Client: The target is the H/ACA RNA-protein complex protein Gar1 from Caldisphaera: MYNKKGEVLLPVPSNKKLELLGKPRNIIFNYILVNIENKGLKLKINSNVYDSKFNLIGKISDIIGNVNKPYAVVKLSKDKINMNDVFFVEVKRYWNRYHKR

The starting nanobody, numbered sequentially along its chain, is: DVQLQESGGGSVQAGGSLTLSCTASGLTDSNNYMGWYRQAPGKERELIATISDDRNKYYKDSVQGRFIITRDNTGDNTKSTVTLQMNRLKPEDTAVYYCNTFYSLGGRETWGQGTRVTVSS

Computed backbone of the complex, before any changes:
């Protein structure tokens, strides 16, 4: 579960999955605004956010904007962010365990 | 363990088409996205297209409208075949193309050798 430095290792599969979040818009201090490009997505505060190389980049801090153009506010946990990337968010996989098995 | 088998690729003139295929086995519930990355000489590997088990898709802007990703799941999604149809190819599409899934532990270890695509002017 933890490496020798006390860092959380990526877990063996759990009750969670990744869903497309969207492309970054801009960085403000230690937060990044991300377009919500998956309109059916139900975001929860503190959900983990990953880049396209599966690196943790931060957690959902807030959801802002109007219903037609919402943005996720992500509190960054790393210094270097590729602004030409696309991000993904962990969501609960409450039906997957019944769906395939 | 997830196992990937890539096929397709080759050389083509600009404006031509190629189809890449990737068959994955040993998928779990957490391997819900499969996709294609590419790496041109001297550049970092980049995600260009991905597709979920629910057929949610992403395309990088540089390939949007030219590349088509599709996915065919067998049975309970423990095996999947993902196809990348690449149309109107440009010399800048020249790269090694890699198939992968997002939740593979140590994602780099599950990368195949890649499939070379060369597009001539």

Consultant: All structures and binding effects here are computed, not measured.

Client: What does S104A do in CDR3?

Consultant: Predicted binding is far weaker. Binder Ser104 has no steady contact with Gar1, yet the alanine variant cannot be placed reliably. The contacts don't explain why losing the hydroxyl costs so much.

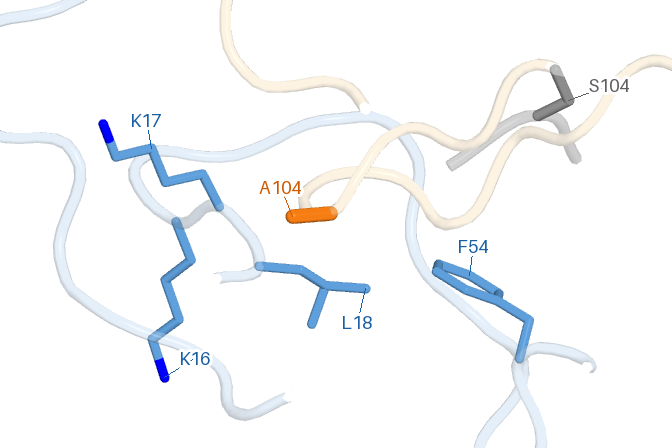
S104A near target Lys17 and Leu18, with the old side chain gray, the new one orange and target residues blue. Here and below, any dashes link polar atoms that lie close in one sampled model; only those that persist from model to model count as bonds in the text.

Client: And S30T/N32D in CDR1?

Consultant: This variant ranks lower, and its pose is uncertain. In the parent, binder Ser30 hydrogen-bonds to target Arg93, while binder Asn32 rests against target Lys17 and bonds to the Leu18 backbone. An aspartate side chain cannot donate a hydrogen bond as asparagine does, which may matter, but neither mutation is isolated.

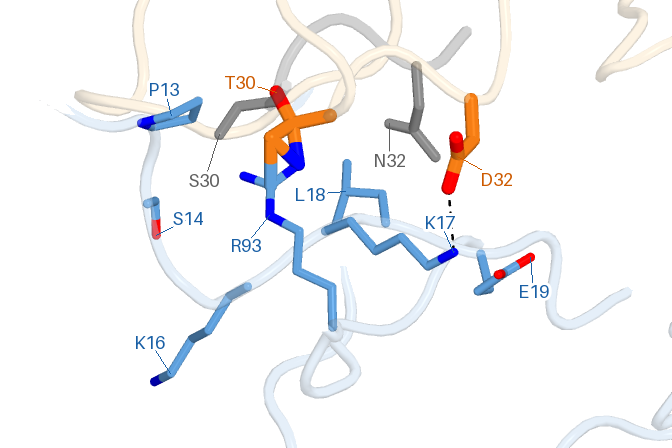
S30T/N32D with target Lys17, Leu18 and Arg93.

Client: How does Y103D in CDR3 fare?

Consultant: It ranks higher and becomes the parent. Binder Tyr103 only grazes target Leu18 and Phe54, and the aspartate has no lasting contact. The pose shifts, and binder Phe102 leaves target Phe88. Removing a bulky, little-used ring may let the loop settle better.

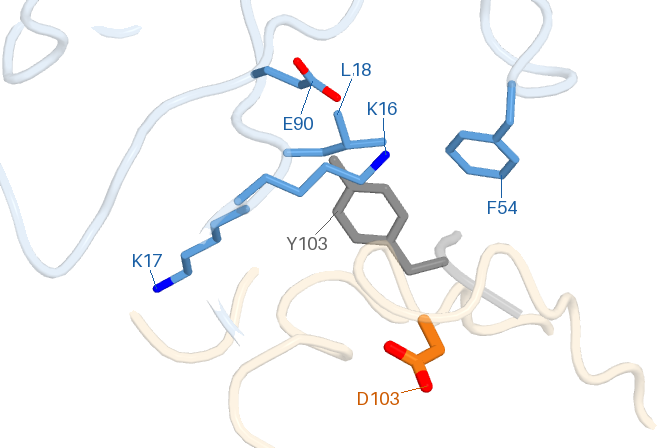
Y103D near target Leu18 and Phe54.

Client: What about S30Q/F102S/L105I, across CDR1 and CDR3?

Consultant: Predicted binding is much weaker, with no dependable pose. In the parent, binder Ser30 brushes target Arg93, binder Leu105 lies against target Ser14, and binder Phe102 covers target Leu18 and Phe54. Taking the ring off that hydrophobic patch is a plausible cause, though the other mutations may contribute.

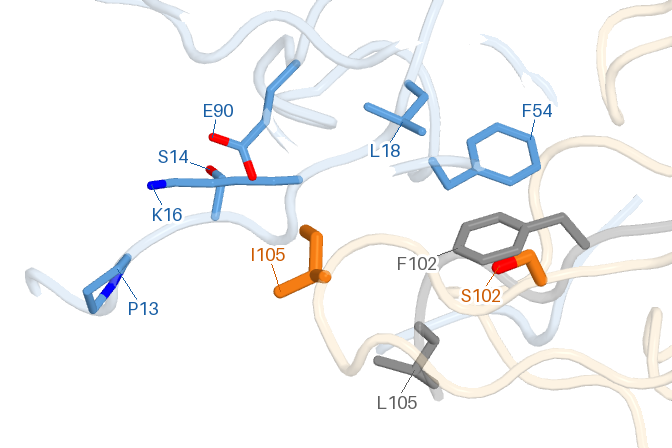
F102S and L105I with target Ser14, Leu18 and Phe54.

Client: And S30N/L105P?

Consultant: Predicted binding is stronger, so both mutations carry forward. Binder Pro105 packs against target Leu18, Tyr50 and Glu90, whereas the leucine meets Ser14. Binder Asn30 only skims target Ser14 and Arg93, and binder Asn32 loses its packing with target Lys17. Proline's new contacts and stiffer backbone could explain the gain, but the credit belongs to the pair.

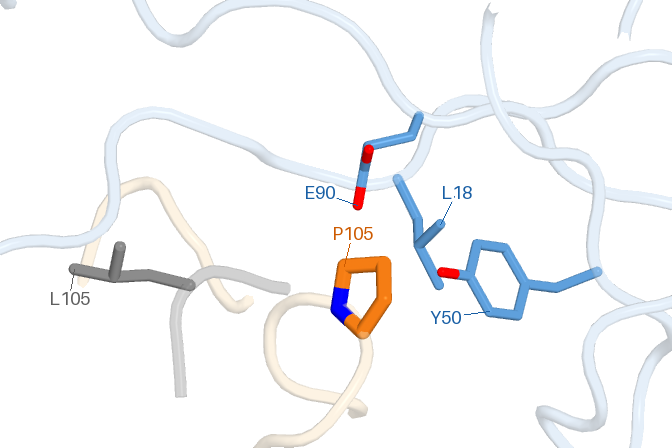
L105P with target Leu18, Tyr50 and Glu90.

Client: What happens with P105D?

Consultant: It ranks below the new parent. The pose moves, and the proline's packing gives way to a glancing contact with target Ser14. A carboxylate probably fits poorly between target Leu18 and the acidic Glu90.

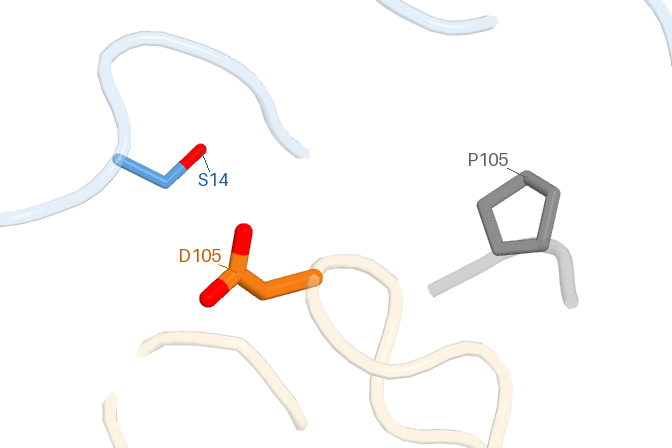
P105D with target Ser14.

Client: Suppose it is combined as S104A/P105D?

Consultant: That also ranks lower. Binder Ser104 hydrogen-bonds to target Ser14 in this parent; alanine instead packs against target Lys17 and Leu18, and binder Asn32 regains Lys17. Binder Asp105 scarcely reaches target Asn15 and Lys16, so the new packing apparently fails to repay what is lost.

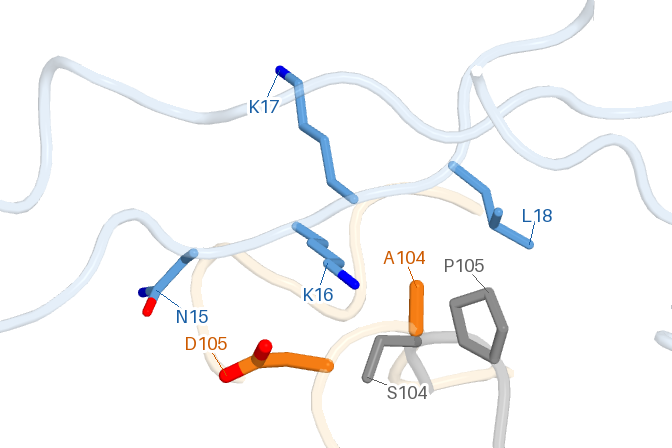
S104A/P105D with target Asn15, Lys16, Lys17 and Leu18.

Client: What does G107L do, further along CDR3?

Consultant: Predicted binding becomes far weaker. Binder Gly107 has no stable target contact, and the leucine variant finds no convincing pose. No lost contact accounts for this; the loop may need glycine's small size or backbone freedom.

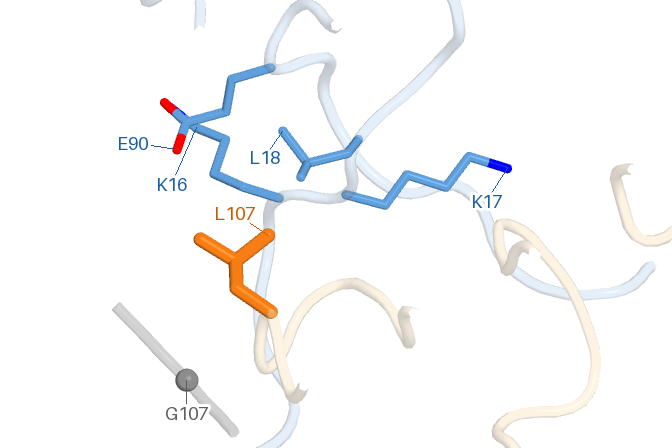
G107L near target Leu18 and Glu90.

Client: And S104A/G107L?

Consultant: The pair ranks far lower, again without a reliable pose. Alanine removes the binder hydroxyl that bonds to target Ser14, but G107L alone already produces a large drop.

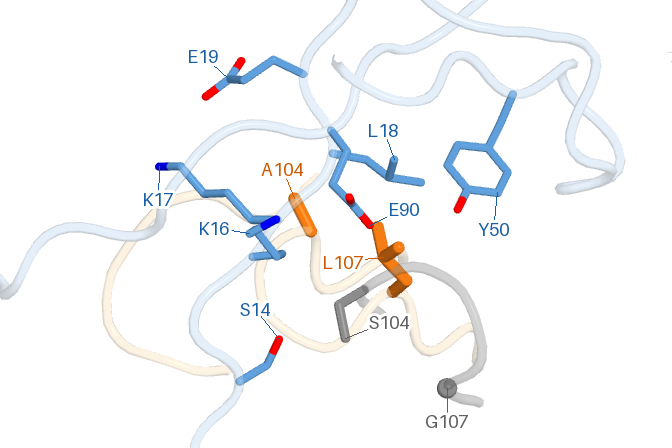
S104A/G107L with target Ser14, Leu18 and Tyr50.

Client: How about Y58I in CDR2?

Consultant: It ranks far below the parent. Binder Tyr58 lies against target Leu20, Lys23 and Val86, and with isoleucine the placement becomes uncertain. Hydrophobicity alone seems insufficient: a shorter, branched side chain probably cannot span the surface the ring covers.

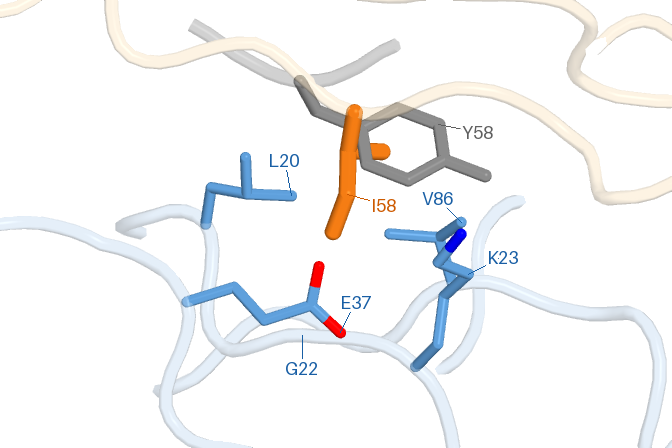
Y58I with target Leu20, Lys23 and Val86.

Client: And N56S in the same loop?

Consultant: Predicted binding is much weaker. Binder Asn56 hydrogen-bonds to target Asn38, which serine hardly touches. Serine is still polar, but likely too short to keep that bond.

Client: Where does that leave S104A/P105D/G107L?

Consultant: It ranks far lower and has no trustworthy pose. It removes the binder's Ser104 hydrogen bond to target Ser14 and its Pro105 packing against target Leu18, Tyr50 and Glu90, while also replacing Gly107. Their shares of the loss cannot be separated.

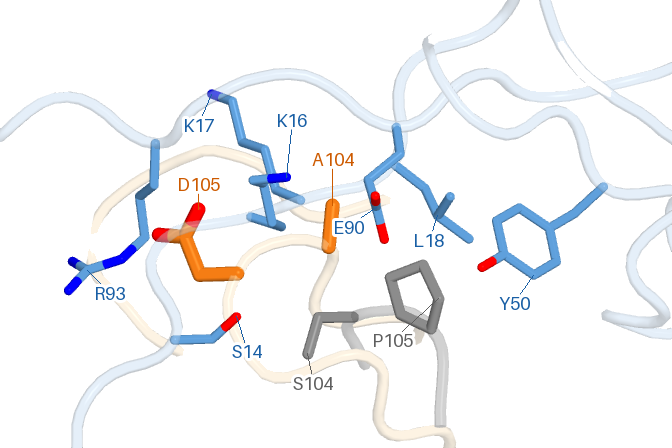
S104A and P105D with target Ser14, Leu18, Tyr50 and Glu90.

Client: Is either that variant or N56S carried forward?

Consultant: Neither is. The parent keeps Asn56 and its bond to target Asn38.

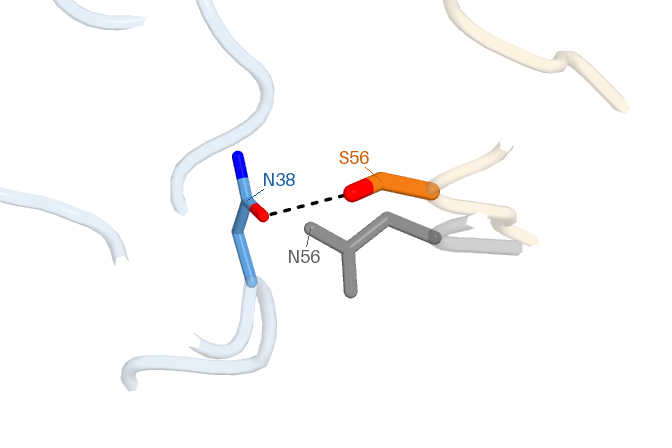
N56S with target Asn38.

Client: What comes of K57P/P105D/G107L?

Consultant: Predicted binding is far weaker. In a shifted pose, binder Leu107 meets target Leu18 and binder Asp105 meets target Ser14, but the Pro105 packing is gone. In CDR2, Pro57 loses the lysine's faint contact with target Leu20 and might also distort the backbone between binder Asn56 and Tyr58.

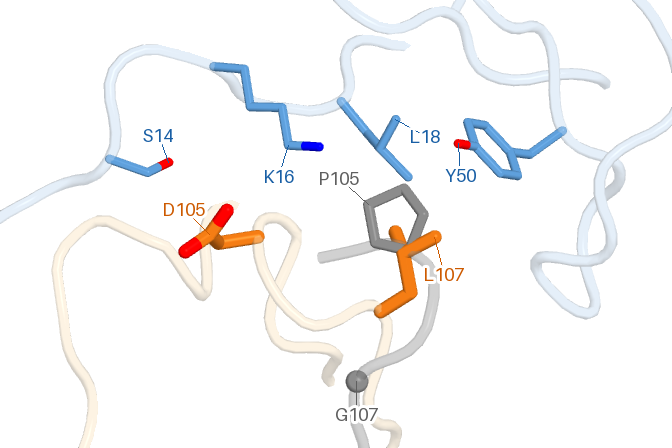
P105D and G107L with target Ser14 and Leu18.

Client: And D29S/S104A/G107L?

Consultant: This one ranks much lower and cannot be positioned with confidence. Binder Asp29 in CDR1 only brushes target Arg93 and Asn96 in the parent. Changing it to serine does not rescue S104A/G107L.

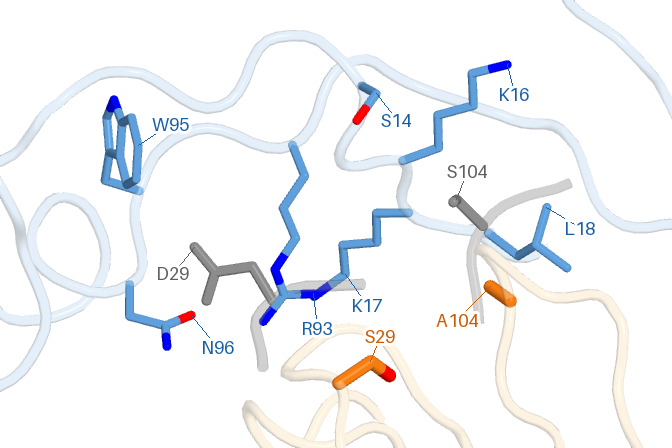
D29S and S104A with target Ser14, Arg93 and Asn96.

Client: What about S104A/P105D/E109Q?

Consultant: It ranks higher and becomes the parent. Binder Gln109 in CDR3 keeps the glutamate's packing against target Phe54 and adds a hydrogen bond to the target Lys53 backbone. Since S104A/P105D ranks lower on the same parent, E109Q makes the difference here, plausibly because an amide can donate a hydrogen bond that a carboxylate cannot.

The pose also shifts. Binder Ala104 rests on target Lys17, binder Asp105 makes only light contact, and binder Asn32 gains packing with target Lys17 and Leu18. Binder Tyr33 leaves target Glu19 and Leu20 and bonds to the Leu18 backbone.

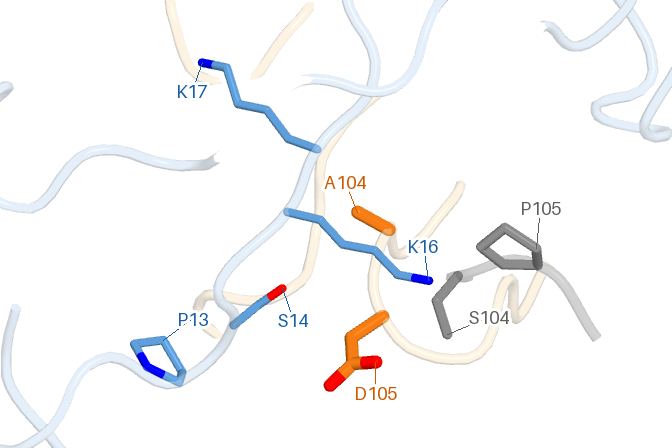
S104A and P105D with target Ser14, Lys16 and Lys17.

Client: How does D29S/K57P/G107L compare?

Consultant: Its predicted binding is much weaker. Binder Asp29 packs against target Pro13, whereas serine just grazes Pro11; binder position 57 has no steady contact either way. Binder Leu107 reaches target Tyr50 and binder Ala104 gains target Leu18, but in the altered pose binder Asn32 loses its hold on target Lys17 and Leu18. That loss may outweigh the gains.

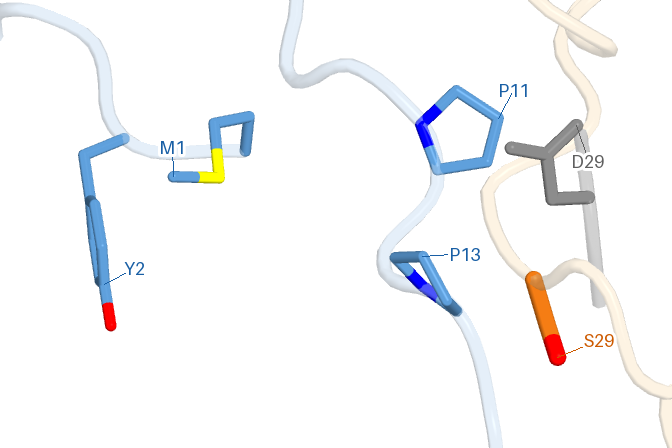
D29S with target Pro11 and Pro13.

Client: And Y33F/Y58E?

Consultant: The variant ranks far lower. Binder Phe33 in CDR1 still packs against target Leu18 and Phe88 but lacks the tyrosine's hydrogen bond to the Leu18 backbone. Binder Glu58 still meets target Leu20 and Val86, yet brings negative charge near target Glu37. The pose slides, with binder Asn30 and Asn31 taking over from Asn32 at target Lys17 and Leu18. Either mutation could be responsible.

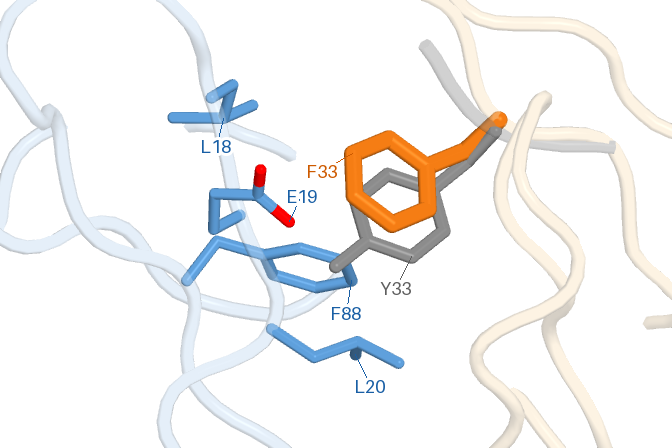
Y33F with target Leu18, Glu19, Leu20 and Phe88.

Client: What does G107L alone do on this parent?

Consultant: Predicted binding is weaker. Binder Leu107 makes only marginal contact with target Tyr50. As the pose changes, binder Tyr33 trades target Phe54 and the Leu18 backbone bond for packing with Glu19 and Leu20, and binder Asn32 loses its packing with target Leu18. The added bulk seems to disturb contacts elsewhere.

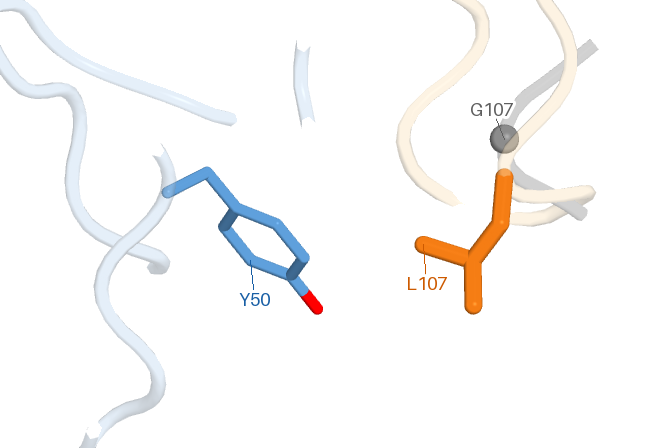
G107L with target Tyr50.

Client: Which design ranks highest overall?

Consultant: The one carrying S30N/Y103D/S104A/L105D/E109Q. It ranks far above the start and has a confidently predicted interface. Its sequence is: DVQLQESGGGSVQAGGSLTLSCTASGLTDNNNYMGWYRQAPGKERELIATISDDRNKYYKDSVQGRFIITRDNTGDNTKSTVTLQMNRLKPEDTAVYYCNTFDADGGRQTWGQGTRVTVSS

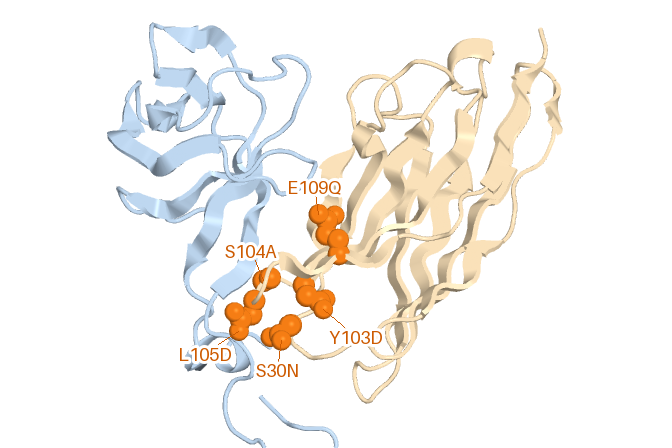
The final complex, with the target pale blue, the binder pale orange and side chains that differ from the start as orange spheres.

Client: What does Gar1 want from a binder?

Consultant: The predictions favor aromatic rings over its hydrophobic surface: binder Tyr33 on target Leu18, Phe54 and Phe88; binder Phe102 on target Leu18 and Phe54; and binder Tyr58 on target Leu20 and Val86. Of these, only Tyr58 is changed alone. They also favor amides at binder positions 32 and 109, bonding to the target backbone at Leu18 and Lys53, and asparagine over serine at binder position 56.

The framework contributes contacts that no variant tests. Binder Tyr37, Arg45 and Lys60 bond to the target backbone, binder Leu47 packs against target Ser52 and Phe88, and binder Glu44 and Asp61 pair with target Lys53 and Lys23. Likewise untested, CDR2's Asp53 pairs with target Arg93, and its Asp54 with target Lys17 and Arg97.

In CDR3, the predictions prefer aspartate to tyrosine at 103 and glycine to leucine at 107, while Ala104 and Asp105 come out ahead only alongside Gln109. They argue against stripping the contacting rings, shortening binder Asn56, or adding bulk that displaces CDR1 from target Leu18.